Interface mutations in a nanobody designed against a bacteriocin immunity protein

The target is a bacteriocin immunity protein from Companilactobacillus, possibly a single domain of it. The site is mostly helical and combines acidic and basic side chains with aliphatic and aromatic patches. All structures and outcomes here reflect computational prediction rather than laboratory measurement.

Target sequence: MKLEDLEELKVILSKLYETLDMSLISNKTAGKAIVDVYRELDDSSDLGGRTLISLESDLGRLSLFDDFKLTDEGKELYKQIESMDQKYITSISVDKTVNGQ

Starting nanobody (VHH) sequence: EVQLVESGGGVVQPGGSLRLSCAASGFTFRIASMYWYRQAAGIERELIASIYKRGNTLYVDSVKGRFTISRDNSENTMYLQMNSLRAEDTGLYYCAAYRLGGGPNPPFYHYWGQGTLVTVSS

In silico complex, binder last:
């Protein structure tokens, strides 16, 4: 991961954390998932997209609960996380329609 | 009180070397991510090197192979060894520290130094 992208991701994660309402259990759970990724970035200089996939999976599961709803700012920051994910995941996913014989 | 104090800046000729130091106090240095930034006249401050608590380092392409960031946790000091200096390396060099606090909902901490001037001229 390039230095610039790693540090940009850390800023995005800290901002996303700040959009959460920590009085709600769902938001505390999301916050913990965000902090865990932030710590992994601080502990390692080379974070693959699998860590971001884990975060996106955790937030996706939380969004099934009625009391978890990102703010408009939070949704925009989440889109930025997804965009960075595409830079750093070795994608093995190939569209089956493209691969059809 | 948190303090980051840079030193070691000066005037050198192209191709020369300098070693910058950043002395830290007022926080737990060994768990902080540490950074060097630089700012040339009329340009935005740019991040050039990082070192993390496990000792891993990253560099921007323009300094890779010429600059080496290091840390000494026993002395609460970060260093930047700058070799093969070029005129475009001229600028004010800042150290910075970012760290995450302890506990279940930790705060984010950000600290900056005052800067040390590096001038590369013939």
């Amino acid at each position: 991961m390039k230095l610039e992208d790693l540090e940009e991701l850390k800023v995005i994660l800290s901002k996303l954390y700040e959009t959460l309402d920590m009085s709600l259990i769902s938001n505390k759970t999301a916050g913990k998932a965000i902090v865990d990724v932030y710590r992994e970035l601080d502990d390692s200089s080379d974070l693959g997209g699998r860590t971001l996939i884990s975060l996106e999976s955790d937030l996706g599961r939380l969004s099934l609960f009625d009391d978890f709803k990102l703010t408009d700012e939070g949704k925009e920051l989440y889109k930025q996380i997804e965009s960075m994910d595409q830079k750093y995941i070795t994608s093995i996913s190939v569209d089956k329609t493209v691969n059809g014989q | 009180e948190v303090q980051l104090v840079e030193s070691g800046g000066g005037v050198v000729q192209p191709g020369g070397s300098l070693r910058l130091s950043c002395a830290a106090s007022g926080f737990t240095f060994r768990i902080a991510s540490m950074y060097w930034y630089r700012q040339a006249a009329g340009i935005e401050r740019e991040l050039i090197a990082s070192i993390y608590k496990r000792g891993n380092t990253l560099y921007v392409d323009s300094v890779k192979g010429r600059f080496t960031i290091s840390r000494d946790n026993s002395e609460n000091t970060m260093y930047l060894q700058m070799n093969s200096l070029r005129a475009e390396d001229t600028g004010l060099y800042y150290c910075a520290a970012y760290r995450l606090g302890g506990g279940p909902n930790p705060p984010f901490y950000h600290y900056w130094g005052q800067g040390t001037l590096v001038t590369v001229s013939s």

In the starting model, the binder's CDR1 supplies hydrogen bonds, from Ser33 to target Asp42 and from Tyr35 to target Glu7 and Lys10. In CDR2, Tyr52 also bonds to target Glu7, while Lys53 and Arg54 form salt bridges with target Asp43. Framework Leu47 rests against target Leu3 and Glu7, and framework Val60 against target Glu4. CDR3 adds packing through Leu100, Pro106 and Phe108. Each design is compared with the parent sequence, meaning the best one so far, and all mutations are in the binder.

Variant S50I + L100G, assessed against the target, shows a predicted loss in affinity. In the parent, CDR2 Ser50 only grazes target Leu3, and CDR3 Leu100 lies against target Arg39. The variant cannot be placed reliably, so its contacts are unknown. Glycine would remove the packing along the arginine, and isoleucine may crowd a position suited to a small residue. Neither mutation is kept.

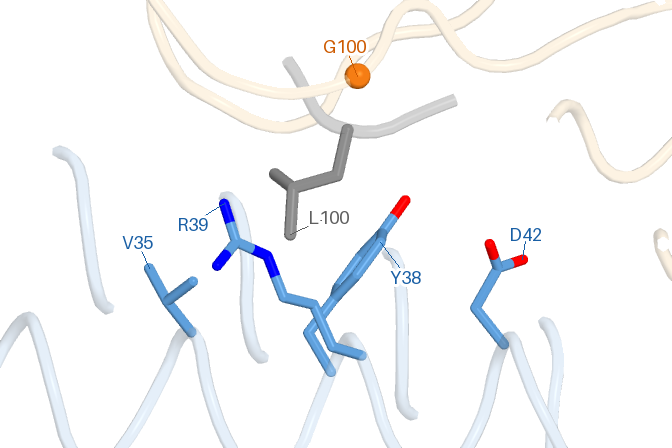
L100G is shown with target Val35, Tyr38, Arg39 and Asp42, with the old residue in gray, the new one in orange and the target's in blue. The close-ups each come from a single predicted structure, whose polar contacts are dashed; a bond that most other predictions lack is treated as absent in the text.

In silico, S33L + Y35I + R54S should greatly lower affinity. Binder Ser33 and Tyr35 originally hydrogen-bond to the target's charged surface, and binder Arg54 pairs with target Asp43. No dependable model of the new complex emerges. Leucine and isoleucine side chains cannot form hydrogen bonds and serine carries no charge, so the target's acidic groups plausibly lose their partners.

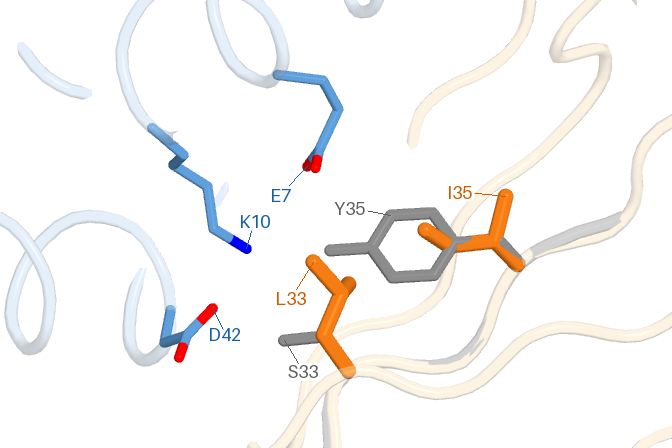
Y35I and S33L are superimposed on the parent's pose beside target Glu7, Lys10 and Asp42.

The predicted effect of N56T + L58Y is to reduce binding. In the parent's CDR2, Asn56 skims target Asp43, Ser44 and Ser45, while Leu58 sits against target Leu3 and Ser45. The variant's position is uncertain. A tyrosine ring may fit the leucine's space poorly, although an effect of threonine on the loop cannot be excluded.

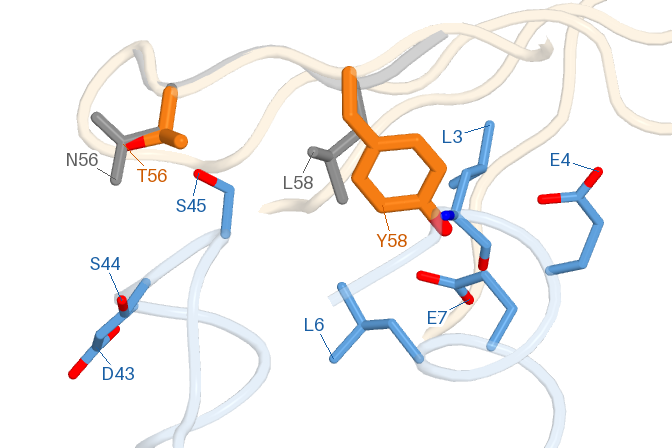
L58Y and N56T are overlaid on the parent's pose near target Leu3, Asp43, Ser44 and Ser45.

For the N56D + L58V + Y98V variant, computed affinity declines sharply. The binder loses Asn56 near target Asp43, Leu58 against target Leu3, and CDR3 Tyr98 at the fringe of target Glu7, and its new arrangement is unresolved. Aspartate could be repelled by target Asp43, and valine may be too short to reproduce the leucine's packing, but the individual effects cannot be separated.

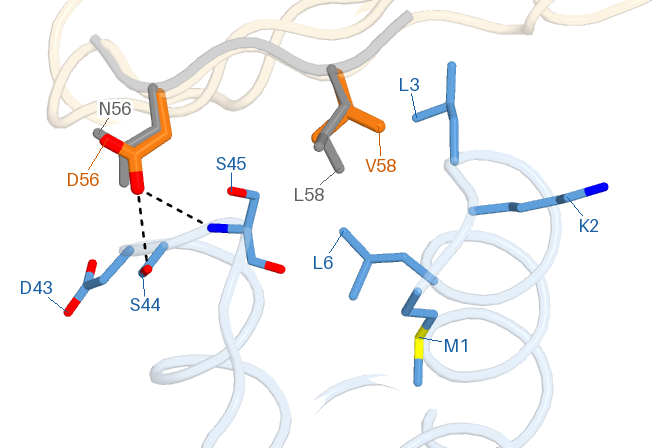
L58V and N56D appear with target Leu3, Leu6, Asp43, Ser44 and Ser45.

Variant Y52V + L100Y, modelled against the target, loses affinity. Binder Tyr52 normally fits against target Leu6, Asp42 and Ser45 while bonding to Glu7, and binder Leu100 meets target Arg39. The mutant yields no trustworthy geometry. Valine offers neither the ring's broad surface nor its hydroxyl, which may explain the loss, though the added bulk in CDR3 could contribute.

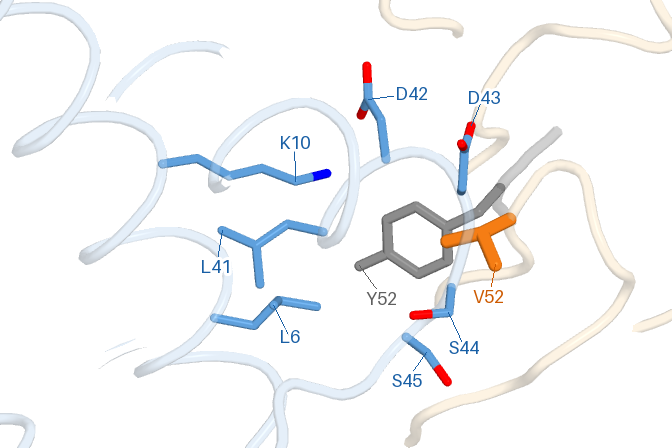
Y52V is shown among target Leu6, Lys10, Asp42 and Ser45.

In silico, S33Y + F108H should weaken affinity substantially. The parent's Ser33 bonds to target Asp42, and its Phe108 nestles against target Ser14, Tyr17 and Tyr38. New contacts cannot be assigned with confidence. Tyrosine may be too long to preserve the serine's bond, while histidine presents a smaller, more polar ring to the aromatic patch.

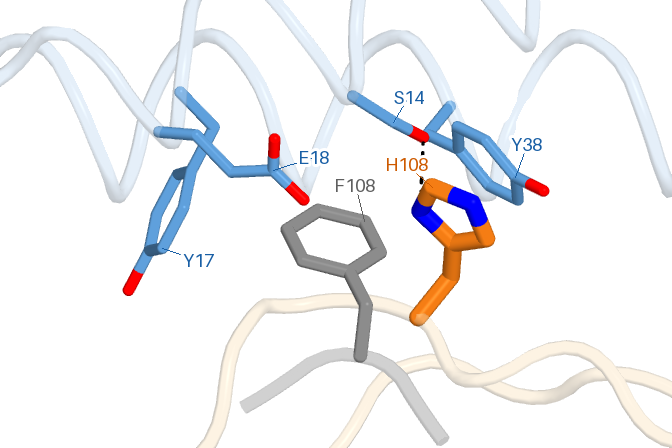
F108H is shown with target Ser14, Tyr17, Glu18 and Tyr38.

The expected effect of L58Y + Y98L + N105P is weaker binding. Of the replaced binder residues, Leu58 packs against target Leu3 and Ser45, whereas Tyr98 merely brushes target Glu7 and Asn105 brushes target Tyr17 and Met22. The variant has no well-defined placement. This is another loss involving L58Y, consistent with a poor fit for that ring, although the CDR3 mutations may also alter their loop.

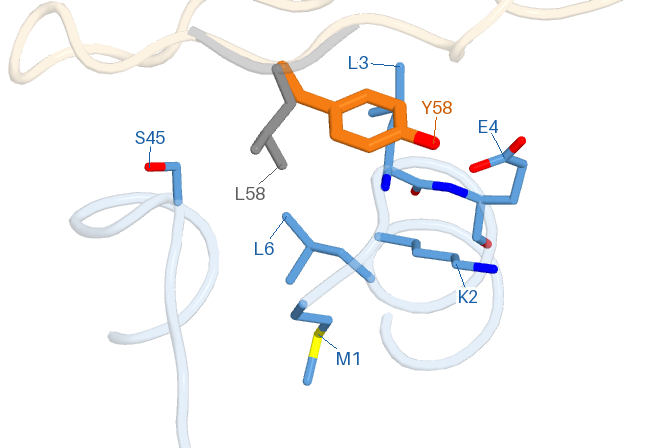
L58Y is laid onto the parent's pose near target Leu3, Leu6 and Ser45.

For the F29L + Y98V variant, predicted affinity improves greatly. Binder position 29, in CDR1, has no persistent target contact as either residue. Binder position 98 trades a marginal contact with target Glu7 for one with Tyr38, and elsewhere binder Lys53 gains packing against target Asp42. These small changes do not explain so large a gain, which may instead come from how the loops are supported. Y98V also appeared in an earlier large loss, so its accompanying mutations evidently matter. This design becomes the parent sequence.

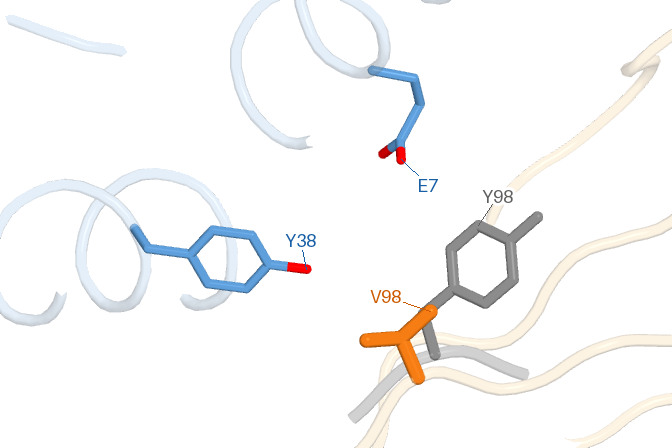
Y98V is shown with target Glu7 and Tyr38.

Variant K53P + Y59F + N105I, assessed against the target, shows a predicted gain in affinity. In the parent, binder Asn105 touches target Lys28 and bonds to its backbone, while its own backbone bonds to target Tyr17. Ile105 instead packs against target Met22 and Lys28, whose nonpolar stretches suit an aliphatic partner. Binder Pro53 gives up the lysine's salt bridge to target Asp43, along with its packing and backbone bond to Asp42. Binder Phe59 grazes target Leu3 as the tyrosine did, and binder Asn56 loses its bond to the backbone of target Ser44. Hydrophobic packing or a stiffer CDR2 may outweigh these polar losses, but no mutation can be credited alone. All three are carried into the new parent sequence.

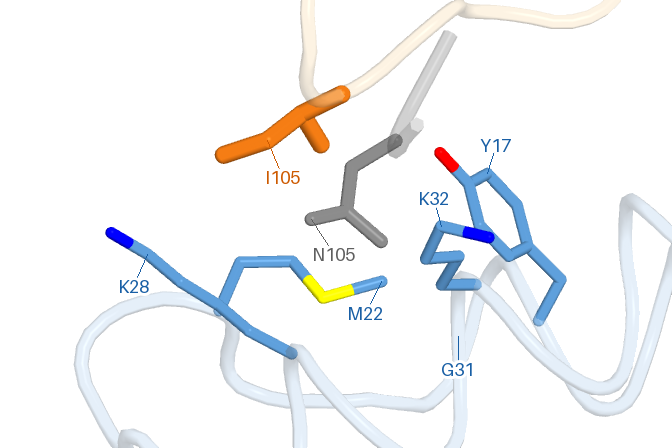
N105I appears with target Tyr17, Met22, Lys28, Gly31 and Lys32.

In silico, Y52N + P106I + F108Y should lower affinity markedly. Binder Tyr52 spans target Leu6, Glu7, Asp42 and Ser45 in the parent. Binder Pro106 rests on target Val35 with a backbone bond to Tyr17, and binder Phe108 occupies the aromatic patch. The variant does not settle into a credible complex. Asparagine's shorter reach, the loss of proline's rigidity and an added hydroxyl on the ring are all possible causes.

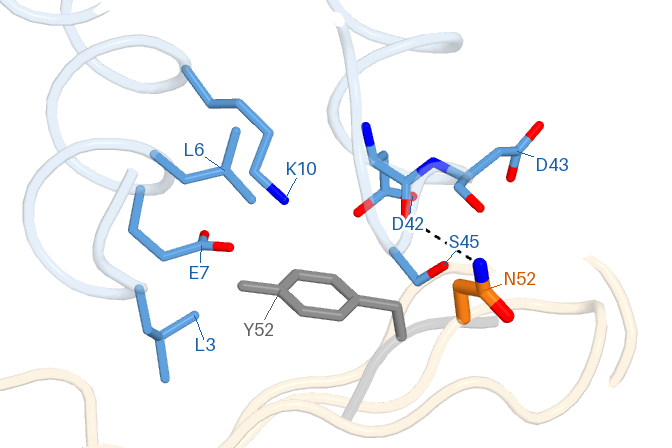
Y52N is shown with target Leu6, Glu7, Asp42 and Ser45.

The modelled effect of R54L + L58D + F108Y is to reduce binding severely. The mutations affect the binder's salt bridge to target Asp43, its packing at target Leu3 and Ser45, and its ring against target Tyr17 and Tyr38, respectively. What replaces these contacts is unclear. A likely difficulty is that charge is removed where the target complements it and introduced where the target offers a leucine.

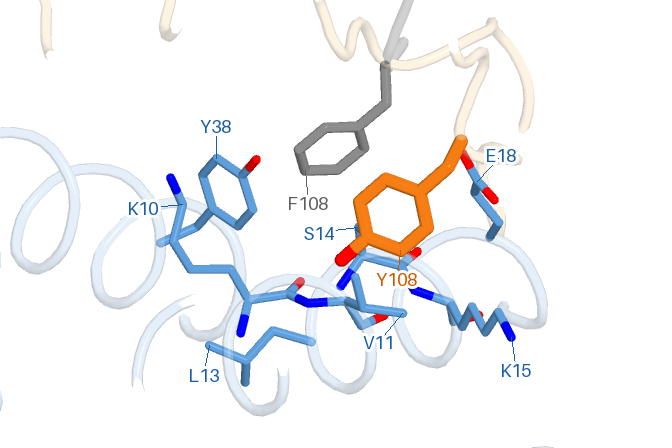
F108Y is superimposed on the parent's pose near target Lys10, Ser14, Glu18 and Tyr38.

For the Y35D + L100V variant, expected affinity falls steeply. The parent's Tyr35 bonds to target Glu7 and Lys10, and its Leu100 lies along target Arg39. No reliable bound arrangement is found for the mutant. Aspartate is much shorter than tyrosine and may be repelled by target Glu7, while valine may fall short of the arginine.

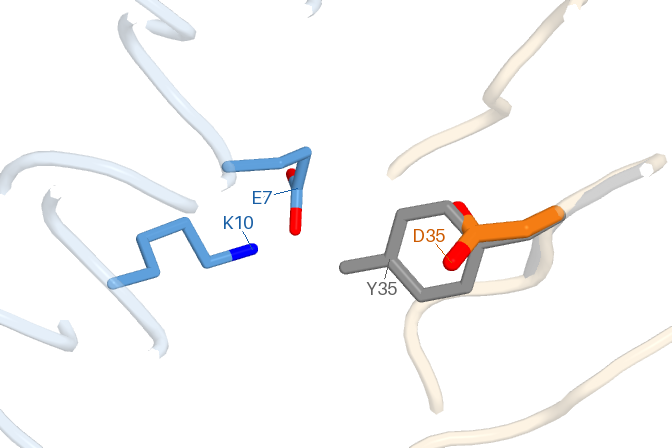
Y35D is overlaid on the parent's pose beside target Glu7 and Lys10.

Variant F59M + P106F + F108K, modelled against the target, shows a large loss in affinity. Binder Phe59 scarcely reaches target Leu3, whereas binder Pro106 and Phe108 together cover target Ser14, Tyr17, Val35 and Tyr38. The new interface is undetermined. The CDR3 mutations seem the likelier cause, since one replaces a compact, rigid residue with a bulky one and the other replaces a flat ring with a flexible, charged chain.

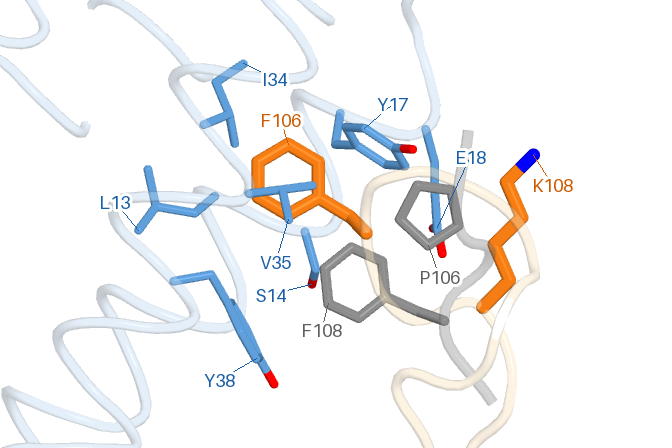
P106F and F108K are laid onto the parent's pose with target Ser14, Tyr17, Val35 and Tyr38.

In silico, Y35K + I105L should greatly reduce affinity. Binder Lys35 keeps the packing against target Glu7 and forms a salt bridge with it, but lacks the tyrosine's bond to target Lys10. Binder Leu105 still meets target Lys28, exchanges Met22 for Lys32 and gains a backbone bond to Tyr17. Elsewhere, binder Arg54 loses its salt bridge to target Asp43, and binder Pro106 no longer packs against target Val35. A new charge pair apparently does not compensate for contacts lost across the interface.

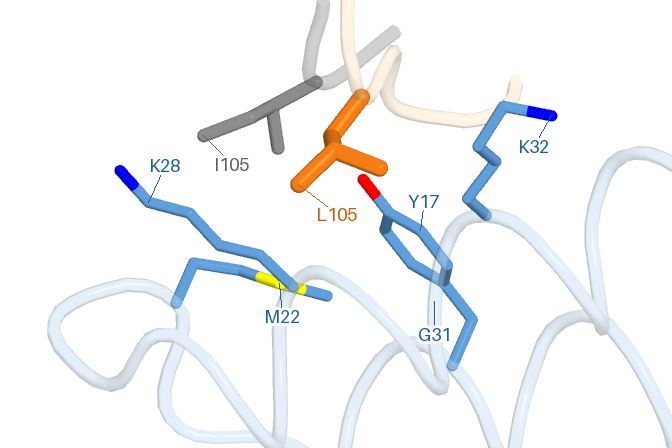
I105L is shown with target Tyr17, Met22, Lys28 and Lys32.

The computed effect of L58K + I105P is to weaken binding. Binder Lys58 retains the leucine's packing against target Leu3 and Ser45, adds Leu6, and bonds to the backbones of Met1 and Ser45. Binder Pro105 keeps target Met22 but exchanges Lys28 for Tyr17. The contacts alone do not account for the loss. Partly burying a charge or constraining CDR3 may cost more than the new bonds return.

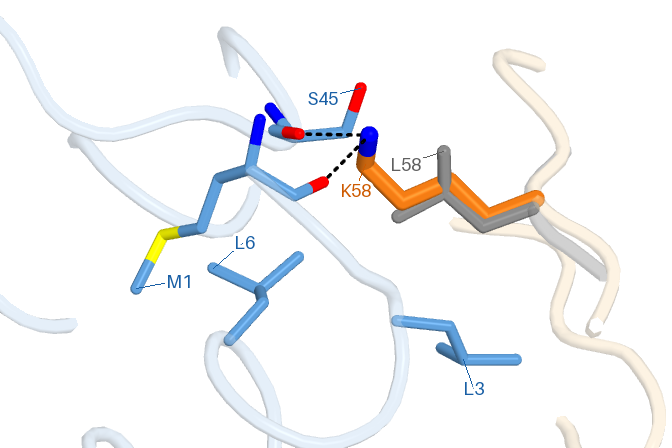
L58K appears with target Met1, Leu3, Leu6 and Ser45.

For the S50D + Y52R + F108H variant, predicted affinity declines sharply. The parent's Ser50 lies just within reach of target Leu3, its Tyr52 engages target Leu6, Glu7, Asp42 and Ser45, and its Phe108 covers the aromatic patch. The variant's binding mode is uncertain. Arginine might complement the nearby acids yet fail to replace the ring's packing, and aspartate and histidine both bring polarity toward nonpolar surfaces.

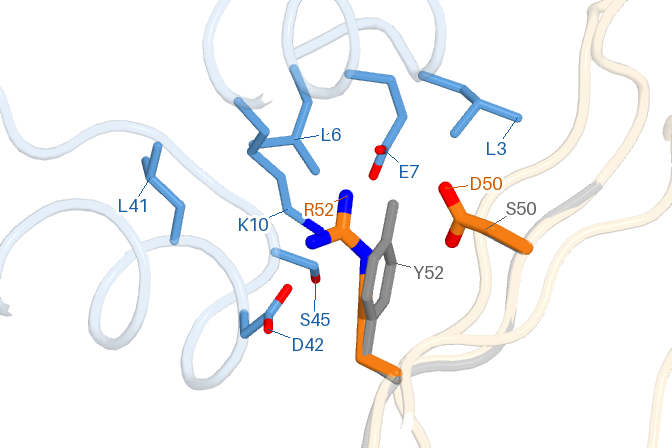
Y52R and S50D are superimposed on the parent's pose near target Leu3, Leu6, Glu7, Asp42 and Ser45.

The best design overall is F29L + K53P + Y59F + Y98V + N105I. It is predicted to bind far better than the starting nanobody, and its interface is modelled with confidence.

Final sequence: EVQLVESGGGVVQPGGSLRLSCAASGFTLRIASMYWYRQAAGIERELIASIYPRGNTLFVDSVKGRFTISRDNSENTMYLQMNSLRAEDTGLYYCAAVRLGGGPIPPFYHYWGQGTLVTVSS

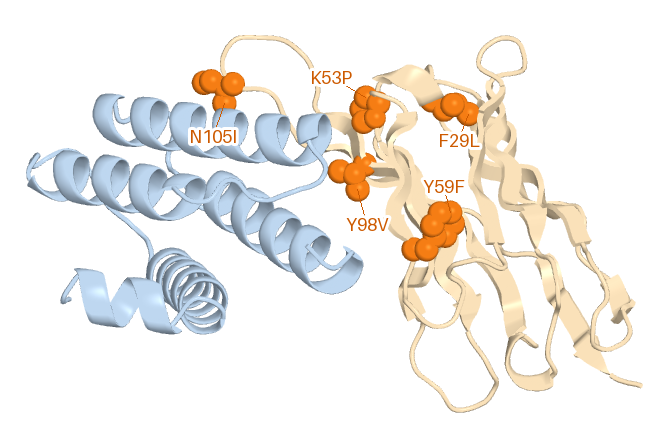
The final complex is shown with the target in pale blue, the binder in pale orange and the side chains that differ from the start as orange spheres.

The predictions favor a binder that meets this target's charged residues with well-placed polar groups. These are a small hydroxyl at binder position 33 for target Asp42, tyrosines at 35 and 52 around target Glu7, and arginine at 54 for target Asp43, with binder Asn56 bonding to target Ser45. For packing, they favor binder leucines at 47 and 58 against target Leu3, leucine at 100 along target Arg39, isoleucine at 105 against target Met22 and Lys28, proline at 106 on target Val35, and phenylalanine at 108 against target Tyr17 and Tyr38. Binder Leu29 and Val98 are favored as a pair despite little direct contact, and the salt bridge from position 53 appears dispensable.

Because the mutations come in groups, these preferences remain inferences. The predictions most consistently disfavor designs that replace binder Tyr35, Tyr52, Leu58, Leu100 or Phe108, even with a close chemical relative. They also argue against trading the polar groups at binder positions 33 and 54 for hydrocarbon, or putting charge where a ring or leucine already packs, even when it offers a new salt bridge or hydrogen bond.